Substitutions in a minibinder designed against a HEPN domain-containing protein

The target was a HEPN domain-containing protein from Paenibacillus.

Target sequence: MRYSEATKLLLKKSEGSFQSAKTDIENQIYDRAVSSLYYSAFQAVTAYMLHKEIRSKSHTQVRSFVNNELIRPGLISIELGKMYNKLMDMRSDADYSDTVTFTKDQVERLFEKVREFNLSIRNII

Starting binder: SSDGMWDALEDFIEAIAEASGEDEVSRQAHSALDQLMMRLFRGDEDSDEVREIVRRLRRLIREMQ

Computed backbone of the complex, before any changes:
Amino acid sequence: MRYSEATKLLLKKSEGSFQSAKTDIENQIYDRAVSSLYYSAFQAVTAYMLHKEIRSKSHTQVRSFVNNELIRPGLISIELGKMYNKLMDMRSDADYSDTVTFTKDQVERLFEKVREFNLSIRNII
Amino acid sequence: SSDGMWDALEDFIEAIAEASGEDEVSRQAHSALDQLMMRLFRGDEDSDEVREIVRRLRRLIREMQ
């Protein structure tokens, strides 16, 4: 079965999450912006996995897929892969600690790296 | 198990992608889909809340058809 419409839907949702992060940055809600950014990147990877008919059993397996099937074979640059892993670590920290905060500079740099990551995913679909 | 919820997610994504429009039922289906994806992403794969979202998605998808 082809999932091309389903892949398109997830890519559209990824773009929506990315635009939500932009709005959150403009409103200086940096913690929420970071949450939207990791969600955007996760949705993009999930869209790729669905396109390839690769099933995930957890967000941990999605991260493993990125490392082993995107970064290691060179489909996504090492720099962007490191960004994805850092983003997933930052999300985990935010989930378990209300003392984690983000500066404007950190979030803006992350925003640009997620833009590049999501574009790289789209280019290999 | 949690494997079942991730498989169901794929089925829900496909059904909504093929059937949804701009109406209120479609809007509610997209919202419920977003909620399910977020919960699964956060590791909440077998709670009463997840099961309720799944039931709601099944109902909404039937209404879209």
């Amino acid at each position: 079965m082809r999932y091309s419409e389903a892949t398109k839907l997830l890519l559209k949702k990824s773009e929506g999450s990315f635009q939500s992060a932009k709005t959150d940055i403009e409103n200086q809600i940096y913690d929420r912006a970071v949450s939207s950014l990791y969600y955007s990147a996760f949705q993009a990877v999930t869209a790729y996995m669905l396109h390839k008919e690769i099933r995930s059993k957890s967000h941990t397996q999605v991260r493993s897929f990125v490392n082993n099937e995107l970064i290691r074979p060179g489909l996504i640059s090492i720099e962007l892969g490191k960004m994805y892993n850092k983003l997933m670590d930052m999300r985990s920290d935010a989930d378990y600690s209300d003392t984690v905060t983000f500066t404007k500079d950190q979030v803006e740099r992350l925003f640009e790296k997620v833009r590049e990551f999501n574009l790289s995913i789209r280019n290999i679909i | 198990s949690s494997d079942g919820m991730w498989d169901a997610l794929e089925d829900f994504i496909e059904a909504i992608a093929e059937a949804s429009g701009e109406d209120e039922v479609s809007r509610q289906a997209h919202s419920a889909l977003d909620q399910l994806m977020m919960r699964l992403f956060r590791g909440d794969e077998d709670s009463d809340e997840v099961r309720e979202i799944v039931r709601r998605l099944r109902r909404l998808i039937r209404e879209m058809q």

Nothing was measured: all structures and effects on binding were predicted by a model.

Variant 1. M38L+F41Y ranked far lower than the starting design, which remained the reference (the best design so far). On binder helix 2, L38 lay against target Y39 as methionine had. Binder Y41 retained contact with target Y38 and F42 but lost the phenylalanine's packing against M88 and R91. The added hydroxyl may have been hard to accommodate, although M38L could also have been responsible.

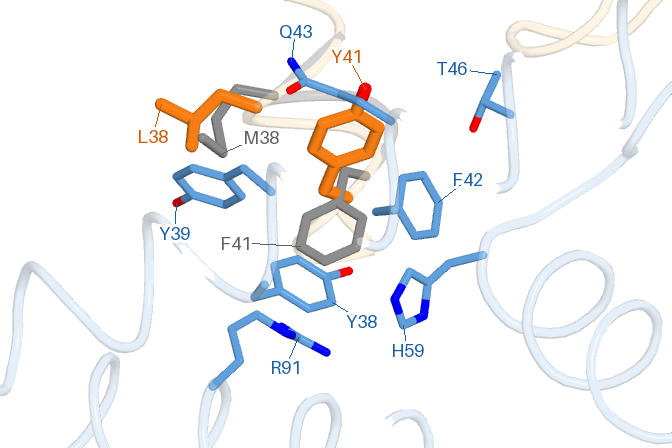
F41Y+M38L near target Y38, Y39, F42, H59 and R91, with old side chains gray, new ones orange and target residues blue. Throughout, dashed lines are the polar contacts of just the one model drawn; some don't hold up in repeat predictions, and the text doesn't count them.

Variant 2. D3W+F41L was predicted to be harmful. On helix 1, W3 rested against target K57, as the aspartate had. Binder L41 gained contact with target Y39 and a backbone hydrogen bond to R91, but no longer packed against H59, M88 or R91. Branched leucine may have fitted poorly where the flat ring had been.

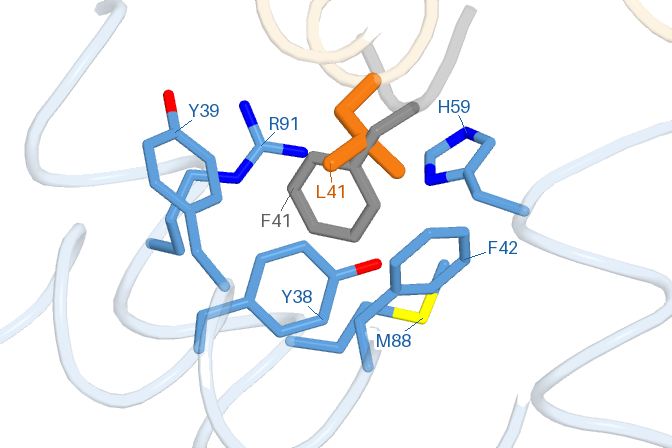
F41L among target Y38, Y39, F42, H59, M88 and R91.

Variant 3. M38L+R42Y was much less likely to bind, by the model. Binder M38 had contacted target Y39, and binder R42 had sat near the like charge of target R91. Removing that repulsion might have helped, yet no reliable binding arrangement emerged. The shared result with variant 1 cast suspicion on M38L without isolating it.

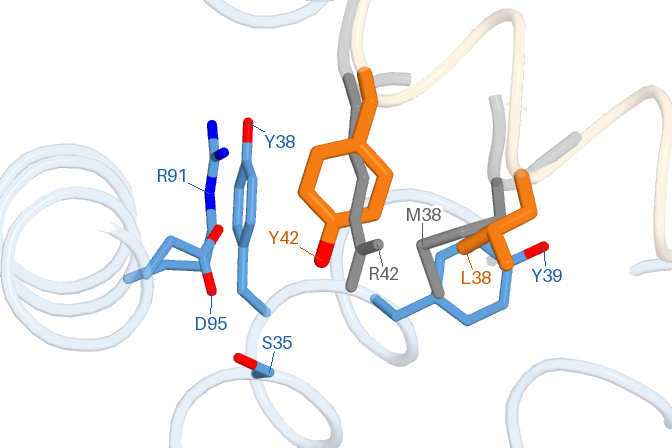
R42Y+M38L beside target Y38, Y39, R91 and D95.

Variant 4. W6S+D34M was expected to be a far weaker binder, and the model could not place it with confidence. Binder W6 had covered target F42, K57 and S58, while binder D34 had formed a salt bridge with target K13. Losing a broad aromatic surface, a charge pair or both plausibly explained the drop.

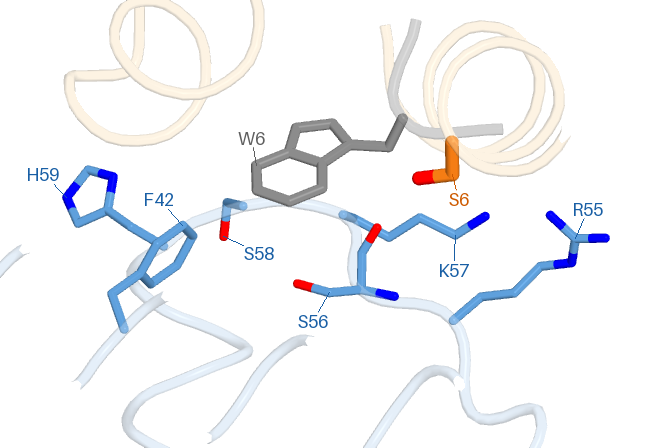
W6S overlaid on the reference pose, with target F42, K57 and S58.

Variant 5. E10Y+L40R ranked far below the reference. Its position on the target was uncertain, so the new side chains could not be assessed. The substitutions removed the charge that paired binder E10 with target R55 and placed a positive charge where binder L40 had only grazed target H59. Either could have accounted for the result.

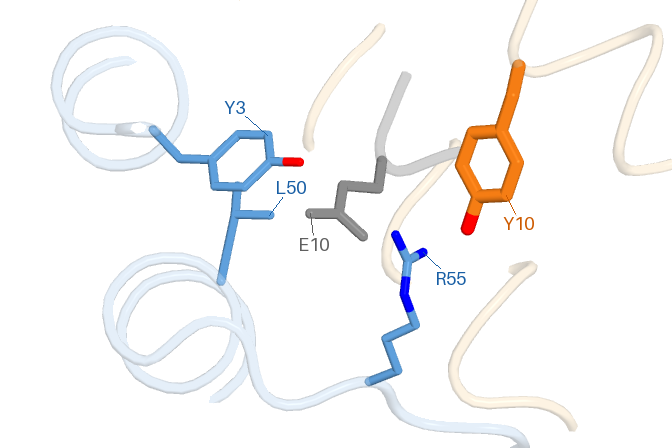
E10Y superimposed on the reference pose, near target Y3, L50 and R55.

Variant 6. E10K+L40S was predicted to be very harmful and yielded no dependable complex. Lysine reversed the binder's charge beside target R55, probably turning attraction into repulsion. Binder L40 again became polar, so the lost leucine may also have mattered, perhaps to the binder's own fold.

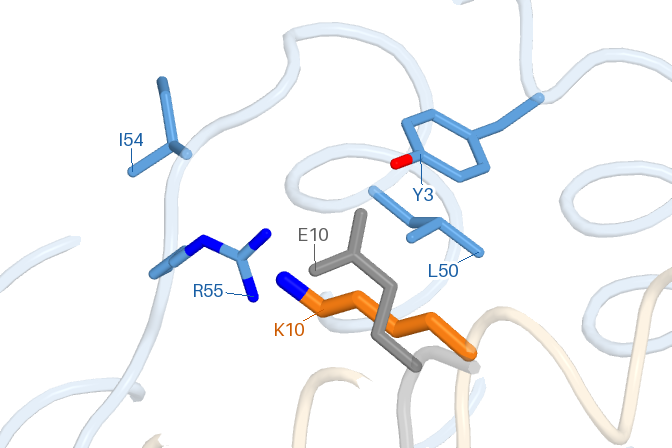
E10K laid onto the reference pose, beside target L50, I54 and R55.

Variant 7. With D34S+E45S, the model found binding much less likely and left the arrangement unresolved. Serine could not reproduce the salt bridge from binder D34 to target K13, while E45, in a binder loop, had only brushed target S58. The effects of the two lost charges could not be separated.

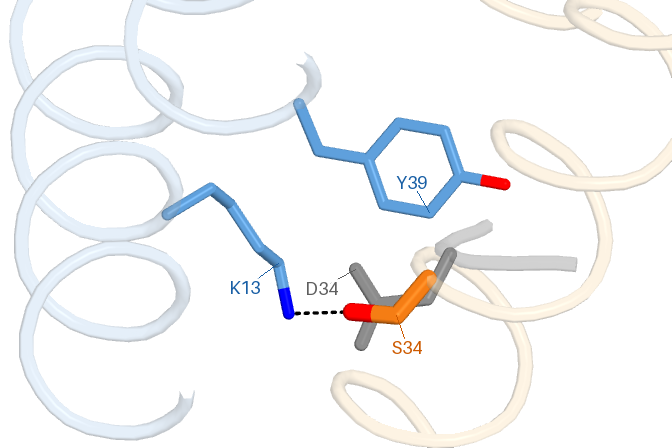
D34S with target K13 and Y39.

Variant 8. E14R+L33F ranked far lower, with no trustworthy placement. Both positions had been marginal: binder E14 lay lightly against target A6, and binder L33 against target L9 and K13. These slight contacts did not explain so large a drop.

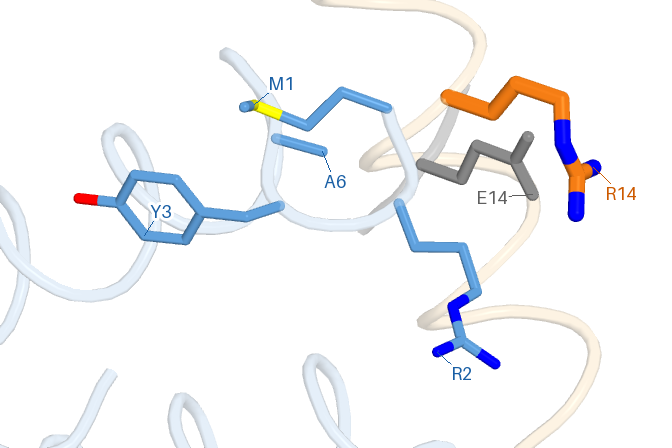
E14R near target M1, R2, Y3 and A6.

Variant 9. D3W+A17H was expected to make a much weaker binder, and its contacts could not be assigned. Binder D3 had touched target K57, and binder A17 had fitted against target E5, A6 and L9. A histidine ring may have been too bulky where helix 1 approached this target helix, although D3W had also appeared in an earlier loss.

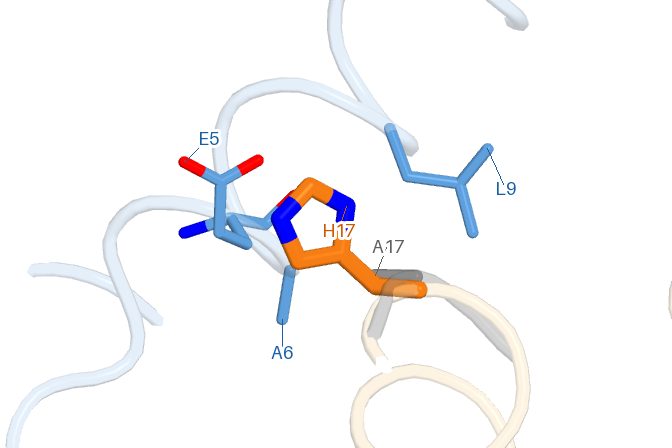
A17H overlaid on the reference pose, facing target E5, A6 and L9.

Variant 10. A17Q+D34G was predicted to be strongly harmful, again without a reliable complex. Glutamine put a longer side chain into the alanine's close fit by target A6. Glycine removed the salt bridge to target K13 and may have loosened binder helix 2. The starting design was still the reference.

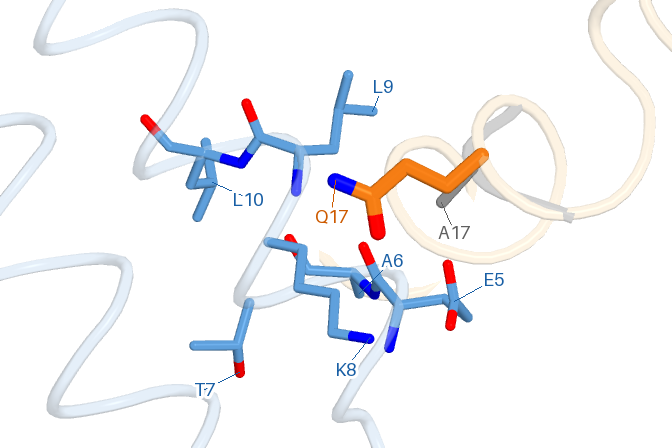
A17Q superimposed on the reference pose, alongside target E5 through L10.

Variant 11. L9F+F41A ranked higher and became the reference. Binder F9 just reached target T46, where leucine had made no lasting contact. Binder A41 gave up the packing against target H59, M88 and R91, but nestled against Y38, Y39 and F42, with a backbone hydrogen bond to Y38. Salt bridges also formed from binder D3 and R42 to target K57 and D95, respectively. A small residue may have let helix 2 settle better on the aromatic patch, though neither substitution was tested alone.

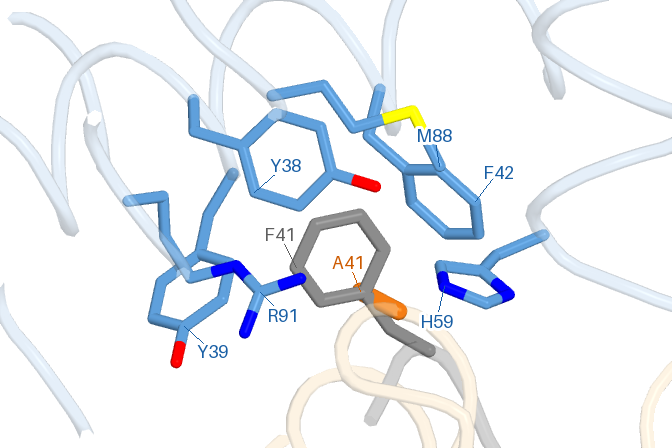
F41A among target Y38, Y39, F42, H59, M88 and R91.

Variant 12. D7T+A17G was less likely to bind than the new reference, by the model. Binder T7 lost the aspartate's salt bridge to target R55, and binder G17 kept only faint contact with target E5 and L9. Together with the histidine and glutamine variants, this suggested that a methyl group suited the space at position 17.

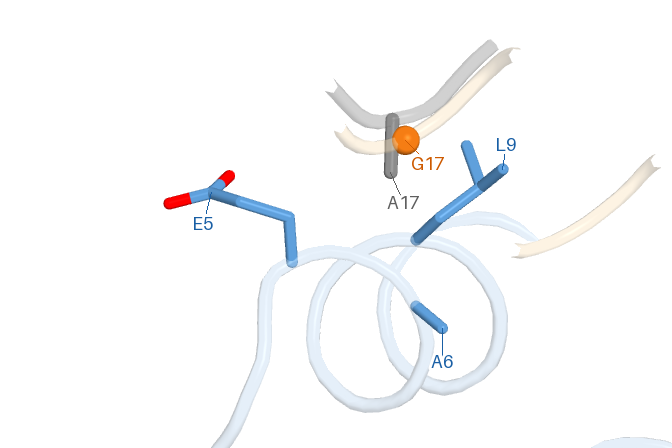
A17G opposite target E5, A6 and L9.

Variant 13. D7Y+E45H was expected to be a weaker binder. Binder Y7 lay against target R55 but could not form the aspartate's salt bridge. Binder E45 had rested on target S58 in the reference, whereas histidine found no stable partner. Either lost interaction could have contributed.

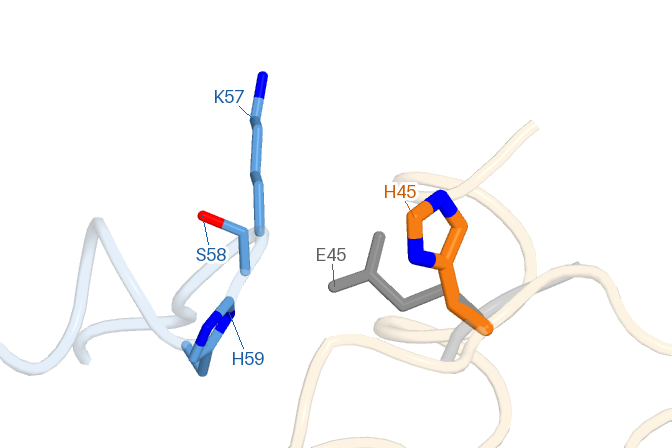
E45H near target K57, S58 and H59.

Variant 14. E10Y+H30S ranked far higher and was carried forward as the reference. Binder Y10 lost the salt bridge to target R55 but still lay against L50 and R55, and added a hydrogen bond to the backbone of S56. Binder E14 took over the charge pairing with R55. Binder S30 gave up the histidine's contact with target L9 and hydrogen-bonded to target K13 through both backbone and side chain. The gain could not be assigned to either substitution, but it suggested that L40R had been the liability in variant 5, or that Y10 needed the accompanying changes.

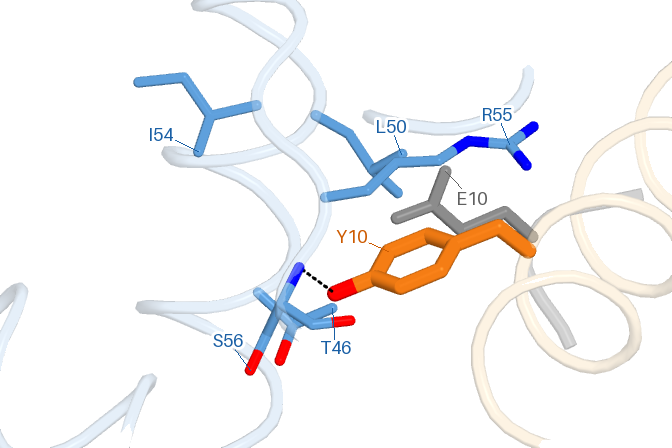
E10Y beside target T46, L50, R55 and S56.

Variant 15. For W6Q+D34S, the predicted effect was very harmful. Binder Q6 contacted target K57 and hydrogen-bonded to its backbone, but lost the tryptophan's packing against F42, S56, S58 and H59. Binder S34 held target K13 by a hydrogen bond in place of a salt bridge. As in variant 4, loss of the large ring was a plausible cause, confounded by the change at position 34.

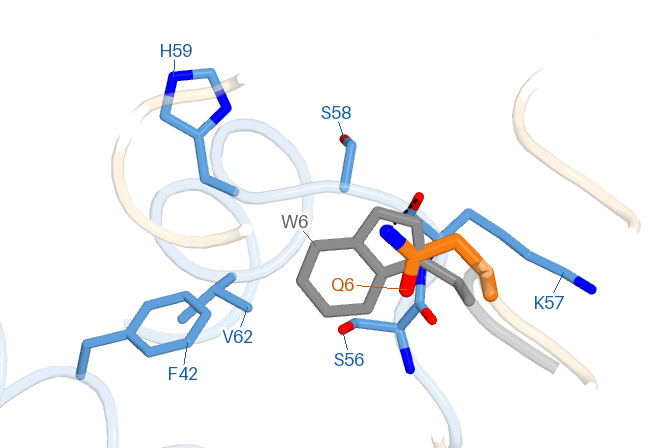
W6Q with target F42, S56, K57, S58 and H59.

Variant 16. D34T+M38Q was more likely to bind, by the model, and became the reference. Binder T34 replaced the salt bridge to target K13 with a hydrogen bond, and binder Q38 preserved the contact with target Y39. Binder F9 and L33 now packed against target T46 and K13, respectively, while binder D7 and D11 lost their salt bridges to target R55. A charge at position 34 thus appeared dispensable here, although the contacts did not clearly explain the gain.

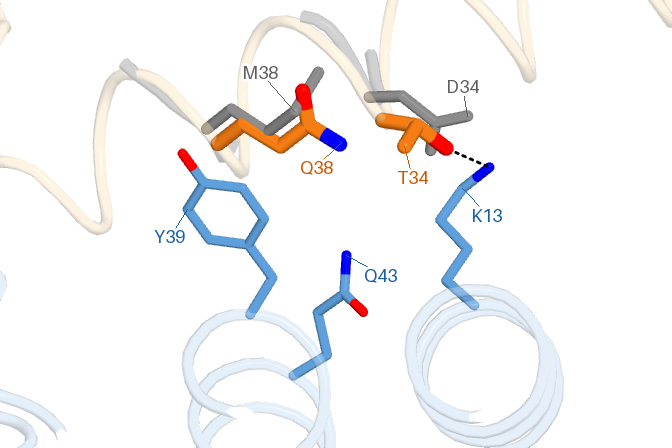
D34T+M38Q beside target K13, Y39 and Q43.

Variant 16 was the best design overall, carrying L9F+E10Y+H30S+D34T+M38Q+F41A. It ranked far higher than the starting design, and its interface was predicted with confidence.

Final binder: SSDGMWDAFYDFIEAIAEASGEDEVSRQASSALTQLMQRLARGDEDSDEVREIVRRLRRLIREMQ

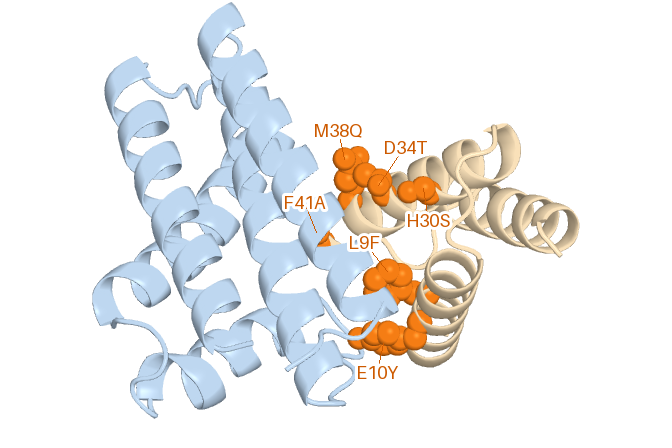
The final complex, with the target pale blue, the binder pale orange and side chains that differ from the start as orange spheres.

Because substitutions came in pairs, the preferences at single positions remained inferences. On binder helix 1, the predictions favored aromatic side chains: W6 across target F42 and the S56 to S58 loop, F9 on target T46, and Y10 against target L50 and R55, hydrogen-bonded to the S56 backbone. Acidic E14 paired with target R55, while nonpolar I13, I16 and small A17 fitted the target helix around A6, L9 and L10.

On binder helix 2, the predictions favored small hydroxyl residues, S30 and T34, to hydrogen-bond with target K13, with L33 packed alongside. Flexible, nonpolar M37 spanned target L10, F42, Q43 and T46. Binder Q38 and R42 lay against target Y39, and compact A41 met the aromatic patch of target Y38, Y39 and F42.

The predictions disfavored variants that replaced binder W6 or A17, made L40 polar, or put lysine at position 10, leucine at 38, or tyrosine or leucine at 41. They did not require every salt bridge to be kept, since the best design gave up several while adding packing and hydrogen bonds.